# A nanobody against a HicB-like antitoxin

Let's begin with an isoleucine. It sits in a helix of our target, the HicB-like antitoxin domain-containing protein of Peptostreptococcus anaerobius, where the CDR1 and CDR3 loops of our nanobody converge.

The target: MNNKRVLEYPVILKSENRWIIIDIPDLNCTTQAENIGEVIQMASDCIELMLMDMYEDEEDYPKPSKIEMLDYDIEKEIPVLVKINLNKVERATHKTRGER

The starting nanobody: QVQLVETGGGLVQPGGSLRLSCAASGFTGGILLMGWARQVPGKGLEWVSYILDDGDTYYQDSVKGRFTISRDNAKSTVYLQMNSLKPEDTAVYYCATVEDDLETGSIKLSWGQGTQVTVSS

The two are predicted to dock like this:
Amino acid sequence: MNNKRVLEYPVILKSENRWIIIDIPDLNCTTQAENIGEVIQMASDCIELMLMDMYEDEEDYPKPSKIEMLDYDIEKEIPVLVKINLNKVERATHKTRGER
Amino acid sequence: QVQLVETGGGLVQPGGSLRLSCAASGFTGGILLMGWARQVPGKGLEWVSYILDDGDTYYQDSVKGRFTISRDNAKSTVYLQMNSLKPEDTAVYYCATVEDDLETGSIKLSWGQGTQVTVSS
């Protein structure tokens, strides 16, 4: 049985006018939130969609970076680990395909 | 204006324990994160541990299993229990918060004044 069914991807939060920009270095994607309450969900949604694409294409998921290895301005930008349940990602992929 | 007051630092021998506290006040918006960063002598600032508004925690690898973060929402206080301390844990420890910045509609990172932790024989 696979004991590692959760991946923790770092995201970098950046302030941009009235938005919170969410950079996801390991997946080369960016999303945004209008307020702090949306940050984790918006980040999770973006990561999950990217991983679903990789799962469909039978590609390996990128190895999550460690926060200490990322290049960001610690005085202005905030690293947050976002937990992704791979069972959820892979189940959602099968469910989407079954409904089409 | 957010105010952050750290307490609990000091001098301790290797293998000892300390508990840091950070009392926060003056928030006007939601809080995403409360936690601790440290500045080791001769190095830059690095995140040590934080706790998110949903209860999820982060620990850097060098402190996992030795440090425990917790919070008391009624007191707006975050704690860092530091066990099995090593000389390399010697640093100034800063409390930090990330909150809604209601004036800009974005986020605001705030820092405390710092508390010295020294682990030495």
């Amino acid at each position: 049985m696979n004991n590692k069914r959760v991946l923790e991807y770092p995201v970098i939060l950046k302030s941009e006018n009235r938005w919170i920009i969410i950079d996801i270095p390991d997946l080369n994607c960016t999303t945004q939130a209008e307020n702090i309450g949306e940050v984790i969900q918006m980040a999770s949604d973006c990561i999950e969609l990217m991983l679903m694409d990789m799962y469909e294409d039978e590609e390996d998921y990128p190895k999550p970076s460690k926060i200490e290895m990322l290049d960001y301005d610690i005085e202005k930008e905030i690293p947050v680990l976002v937990k992704i349940n791979l069972n959820k990602v892979e189940r959602a992929t099968h469910k989407t395909r079954g409904e089409r | 204006q957010v105010q952050l007051v750290e307490t609990g630092g000091g001098l301790v021998q290797p293998g000892g324990s300390l508990r840091l506290s950070c009392a926060a006040s003056g928030f006007t918006g939601g809080i995403l994160l409360m936690g601790w960063a440290r500045q080791v002598p001769g190095k830059g600032l690095e995140w040590v541990s934080y706790i998110l508004d949903d209860g999820d925690t982060y620990y850097q690898d060098s402190v996992k299993g030795r440090f425990t973060i917790s919070r008391d929402n009624a007191k707006s206080t975050v704690y860092l229990q530091m066990n099995s301390l090593k000389p390399e844990d010697t640093a100034v420890y800063y409390c930090a918060t990330v909150e809604d910045d209601l004036e800009t509609g974005s986020i605001k990172l705030s820092w405390g004044q710092g508390t010295q932790v020294t682990v030495s024989s």

Every structure and outcome here comes from computation, and none from experiment. Residues are numbered sequentially along each chain, without an antibody scheme.

That isoleucine is target I36. Elsewhere, the nanobody's CDR2 meets the target strand carrying P79 and L81, and its framework rests against target I74. Each variant makes replacements in the best nanobody so far, the incumbent.

## CDR3 and the CDR2 tyrosines

We start with Y58→F in CDR2 and L109→M in CDR3, and the pair ranks far worse. Originally, Y58 lies against target I67 and L81, and L109 against target E75. The variant cannot be placed reliably on the target, and we cannot tell which replacement is responsible.

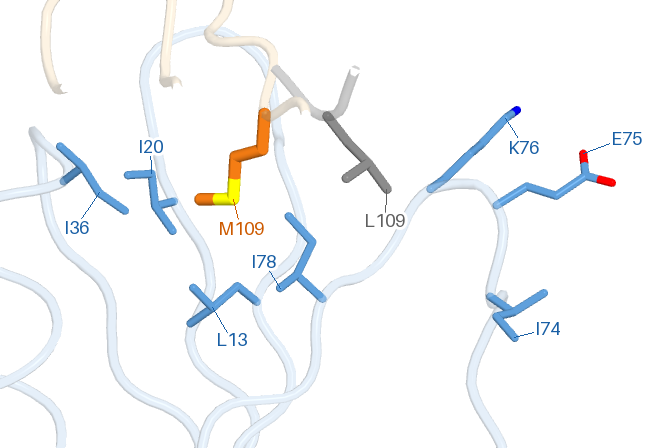
L109→M near target E75, K76 and I78, with the old side chain gray, the new one orange and target residues blue. Here and below, any dashes link polar atoms that lie close in one sampled model; the text goes by what most predictions agree on, which may be fewer bonds.

D100→V, in CDR3, leaves predicted binding about the same. Valine still touches target I36 but gives up the aspartate's hydrogen bond to its backbone, so that bond seems dispensable. We keep the starting design.

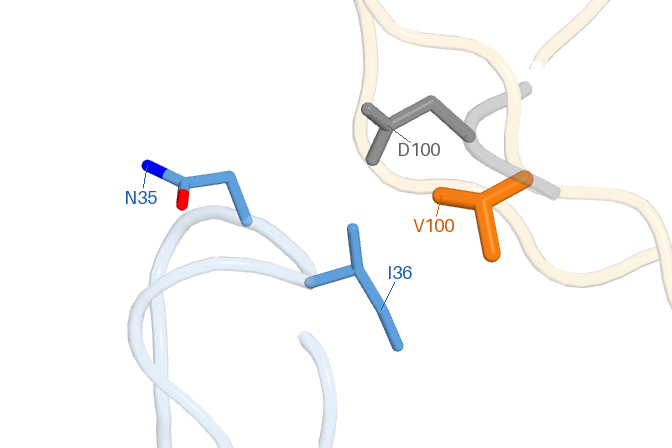
D100→V beside target N35 and I36.

Now take T104→S and I107→F, both in CDR3: together they are expected to enhance affinity. Where T104 only grazes target N17 and R18, S104 makes a backbone-to-backbone hydrogen bond with R18. F107 keeps the isoleucine's contacts with target L13, I20 and I36 and also reaches K14, S15 and I78. Either change could account for the gain, and both enter the incumbent.

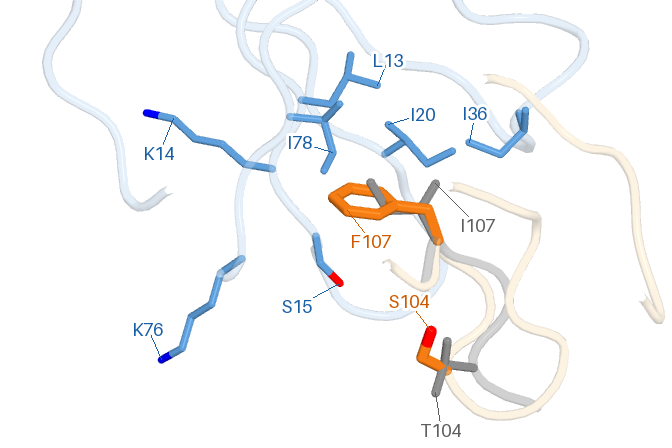
I107→F and T104→S, with target L13, S15, I20, I36 and I78.

Pairing L32→I in CDR1 with Y50→F in CDR2 gives weaker predicted binding, so neither stays. Binder position 32 keeps target I36 but loses I40. Phenylalanine rests on target P79, yet lacks the hydroxyl through which Y50 bonds to the backbone of P79 and L81. That loss is a plausible cause, though the pair does not isolate it.

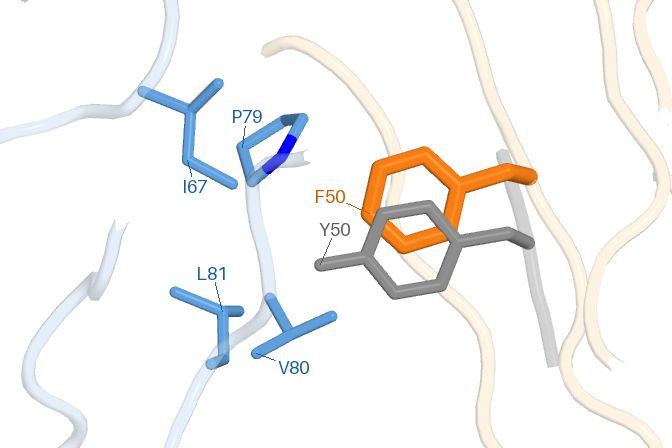
Y50→F beside target P79, V80 and L81.

With F107→D, the nanobody is far less likely to bind, by the model. The ring lies among target L13, I20, I36 and I78, whereas the aspartate variant finds no dependable pose. Presumably, stripping water from a charge costs too much in so oily a patch.

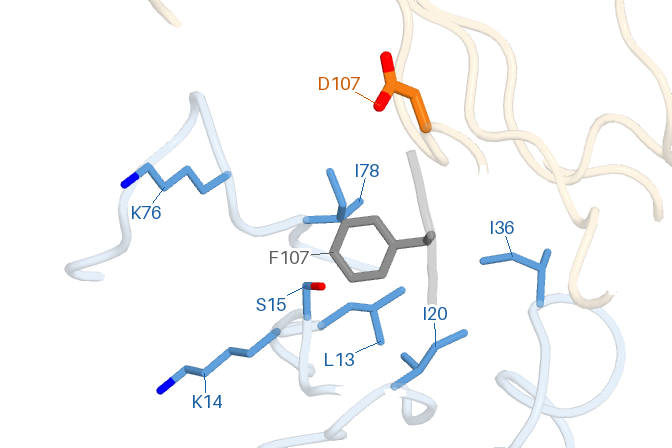
F107→D laid onto the incumbent's pose, among target L13, I20, I36 and I78.

## Around the I36 helix

D54→A, in CDR2, ranks better and joins the incumbent. The aspartate only brushes target I40, and alanine makes no lasting contact, so contacts do not explain the gain. Perhaps it helps to remove an unpartnered charge near a hydrophobic surface.

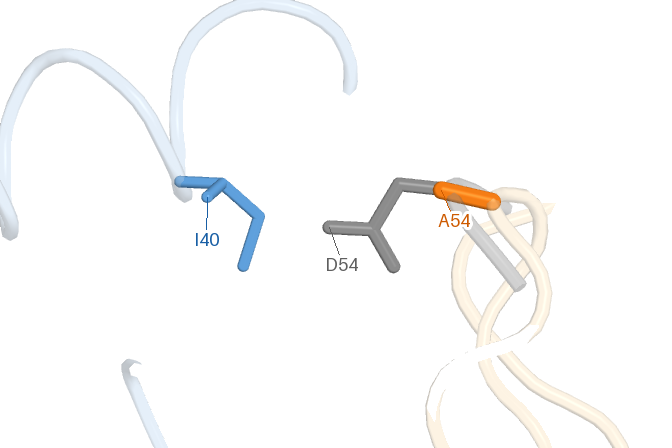
D54→A near target I40.

L32→F is superior by the score, and we carry it forward too. Both side chains lean on target I36, while some contacts elsewhere disappear, including binder D100's hydrogen bond to the I36 backbone. The ring may fit the helix surface more snugly, but no new partner confirms that.

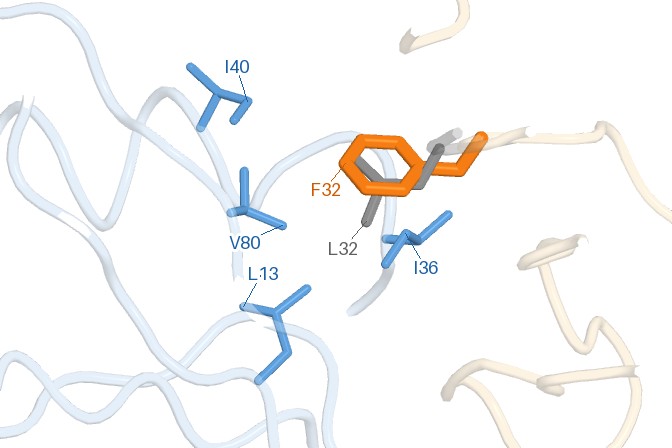
L32→F with target L13, I36, I40 and V80.

What about F107→R? Predicted binding is far weaker. The ring's hydrophobic contacts give way to a complex that cannot be modelled with confidence. Since both signs of charge fare badly, the likely problem is burying a charge here at all.

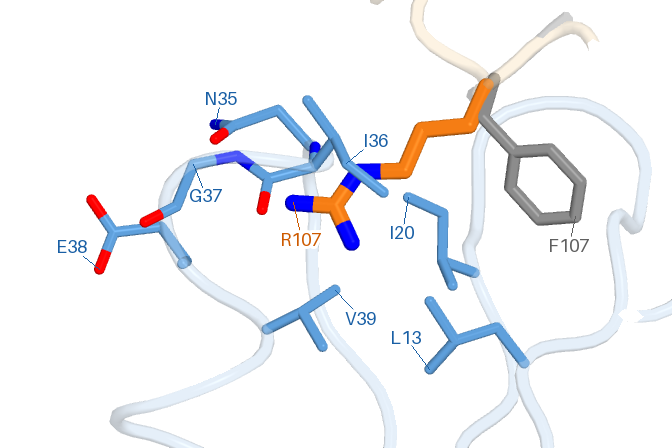
F107→R laid onto the incumbent's pose, near target L13, I20 and I36.

F32→M is expected to reduce affinity, so F32 stays. Methionine retains target I36 and even adds V80, a reminder that reaching more residues need not help. A rigid ring may suit this spot better than a flexible chain.

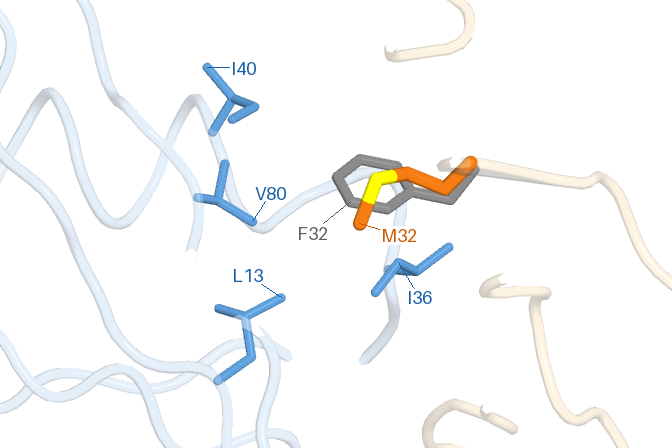
F32→M with target I36, I40 and V80.

## Along the strand from I78 to L81

Y58→R ranks about level with the incumbent and is not kept. Arginine preserves the packing against target I67 and L81 and turns a hydrogen bond with E68 into a salt bridge. Any benefit may be offset nearby, where binder Y50 loses its bond to target P79, and binder D61 its backbone bond to E68.

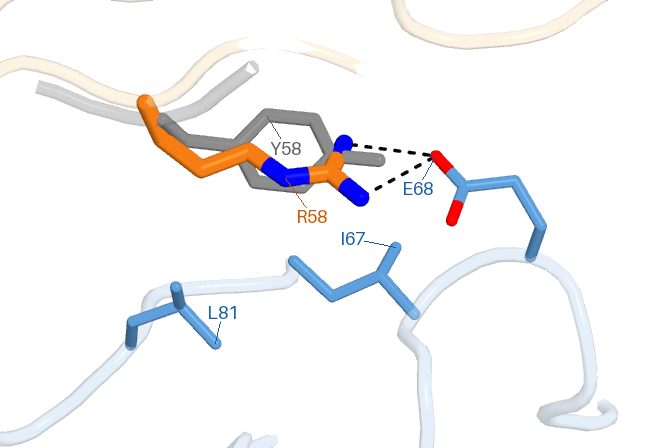
Y58→R beside target I67, E68 and L81.

The L109→F variant is inferior by the score. Leucine touches target E75 and I78, and the ring extends this to K76 and E77. Meanwhile, binder Y50 loses its hydrogen bond to target L81, which suggests that the extra bulk shifts how the nanobody sits.

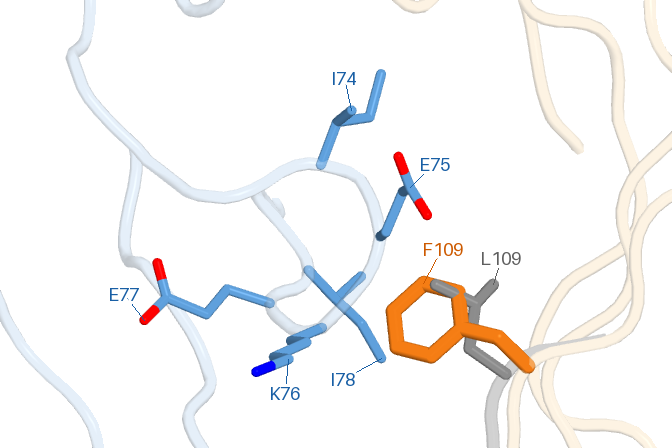
L109→F along target E75, K76, E77 and I78.

Combine Y58→H with D100→W, and the design ranks worse. Histidine holds on to target I67 and L81 but drops the hydrogen bond to E68. Tryptophan spreads from target I36 onto N35 and G37, and binder Y50's bond to P79 disappears. We cannot divide the blame, and neither replacement is kept.

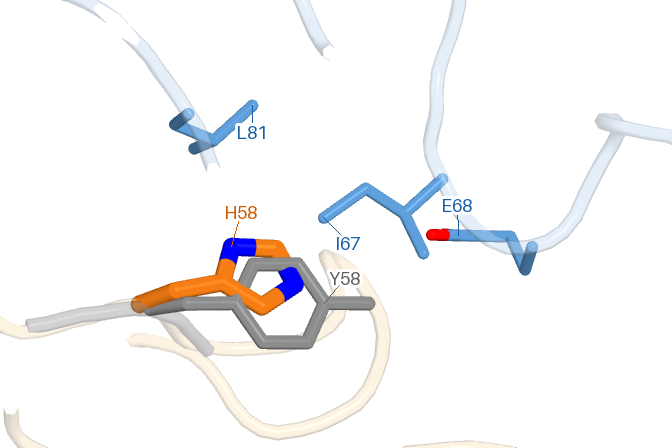
Y58→H beside target I67, E68 and L81.

Y50→W makes little difference to predicted affinity, so tyrosine remains. The indole can also donate a hydrogen bond, and it keeps the one to the backbone of target P79. Packing against V80 and L81 may compensate for the lost bond to L81.

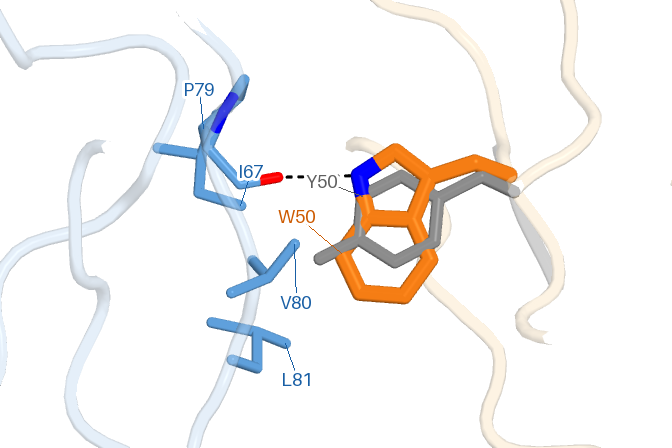
Y50→W beside target P79, V80 and L81.

V98→Y, in CDR3, is expected to reduce affinity sharply. Valine sits against target I78, and tyrosine touches both I78 and I36. But look at the rest of the loop: binder F107 loses I78, and binder S106 loses its hydrogen bond to target S15. The large ring probably crowds its neighbours out of place.

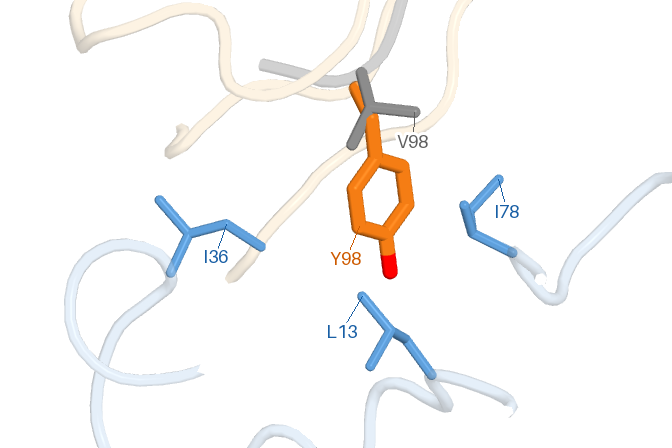
V98→Y among target L13, I36 and I78.

## The hydrophobic patch and the strand backbone

F107→I restores the original residue, and the ranking hardly moves. Isoleucine touches only target I20 and I36, well short of the ring's reach. So the ring is not essential in this background, and S104 may have contributed to the earlier joint gain. The incumbent keeps F107.

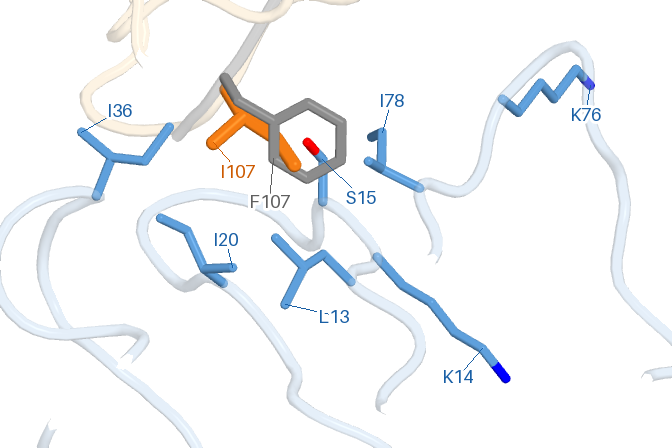
F107→I among target L13, I20, I36 and I78.

G30→D in CDR1, together with F107→M, is about as likely to bind as the incumbent, by the model, and is not adopted. Binder position 30 has no stable target contact before or after. Methionine covers the ring's partners except target S15, consistent with a patch that accepts various sizeable nonpolar side chains.

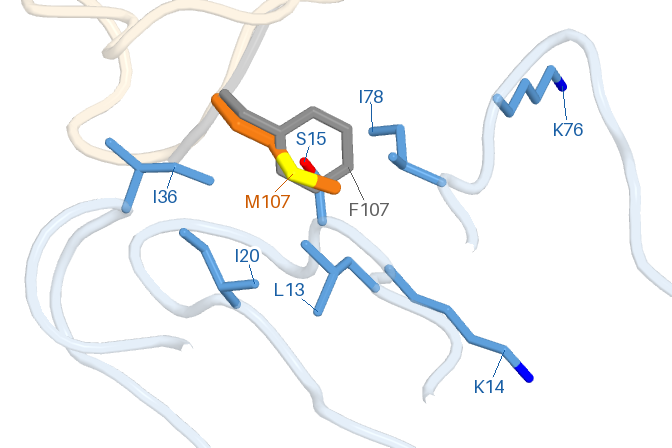
F107→M among target L13, K14, I20, I36 and I78.

With Y50→Q, predicted binding is essentially unchanged, and the incumbent stands. Glutamine's amide keeps the bond to the backbone of target P79, though not L81. Taken with tryptophan, this suggests that a hydrogen-bond donor matters more here than a ring.

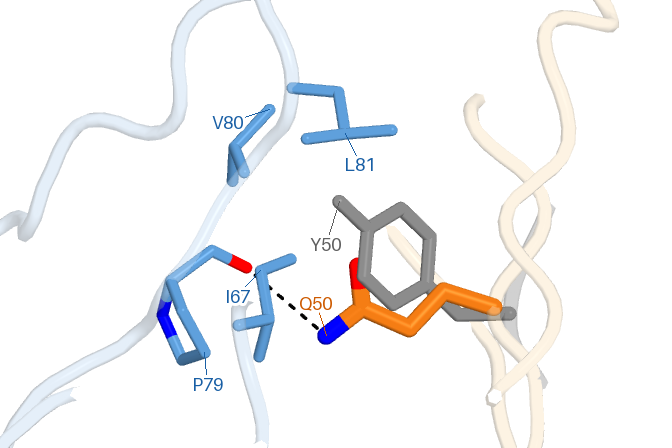
Y50→Q beside target P79, V80 and L81.

L52→Y in CDR2, paired with L109→I, also ranks about the same and is set aside. Where L52 skims target I40 and V80, tyrosine packs against them and L81. It bonds to the L81 backbone as binder Y50 lets go, which may amount to an even trade. I109 keeps target I78 and exchanges E75 for K76.

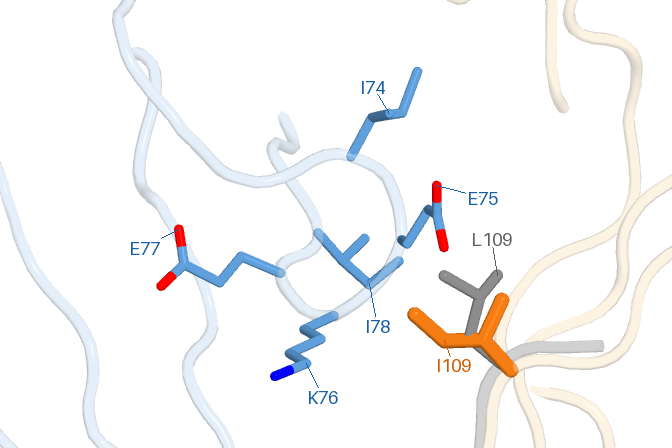
L109→I along target E75, K76 and I78.

## The whole interface

The best design carries L32→F, D54→A, T104→S and I107→F. It ranks far better than the start, and its interface is predicted with confidence.

Its sequence: QVQLVETGGGLVQPGGSLRLSCAASGFTGGIFLMGWARQVPGKGLEWVSYILDAGDTYYQDSVKGRFTISRDNAKSTVYLQMNSLKPEDTAVYYCATVEDDLESGSFKLSWGQGTQVTVSS

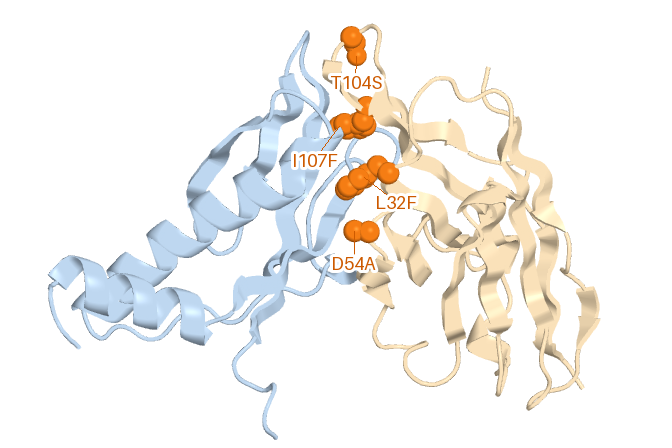
The final complex, with the target pale blue, the nanobody pale orange and side chains that differ from the start as orange spheres.

So what does this target want? The predictions favor nonpolar cover for its L13, I20, I36 and I78. At binder position 107, phenylalanine, isoleucine or methionine serves. Phenylalanine is the best of those tried at 32, and compact valine is preferred to tyrosine at 98. Alanine does better than aspartate at 54, while serine at 104 is supported only as part of a pair.

Along the target strand, they favor a donor at binder position 50 that reaches the backbone of P79 or L81. At 58, tyrosine or arginine can both pack against target I67 and L81 and engage E68. Binder framework residues L45, W47 and W111 cover target I74, and binder D61 pairs with target K66, though no variant tests them.

What the predictions advise against is a charge at 107, an aromatic ring at 98 or 109 and, less certainly, a side chain at 50 that cannot donate a hydrogen bond.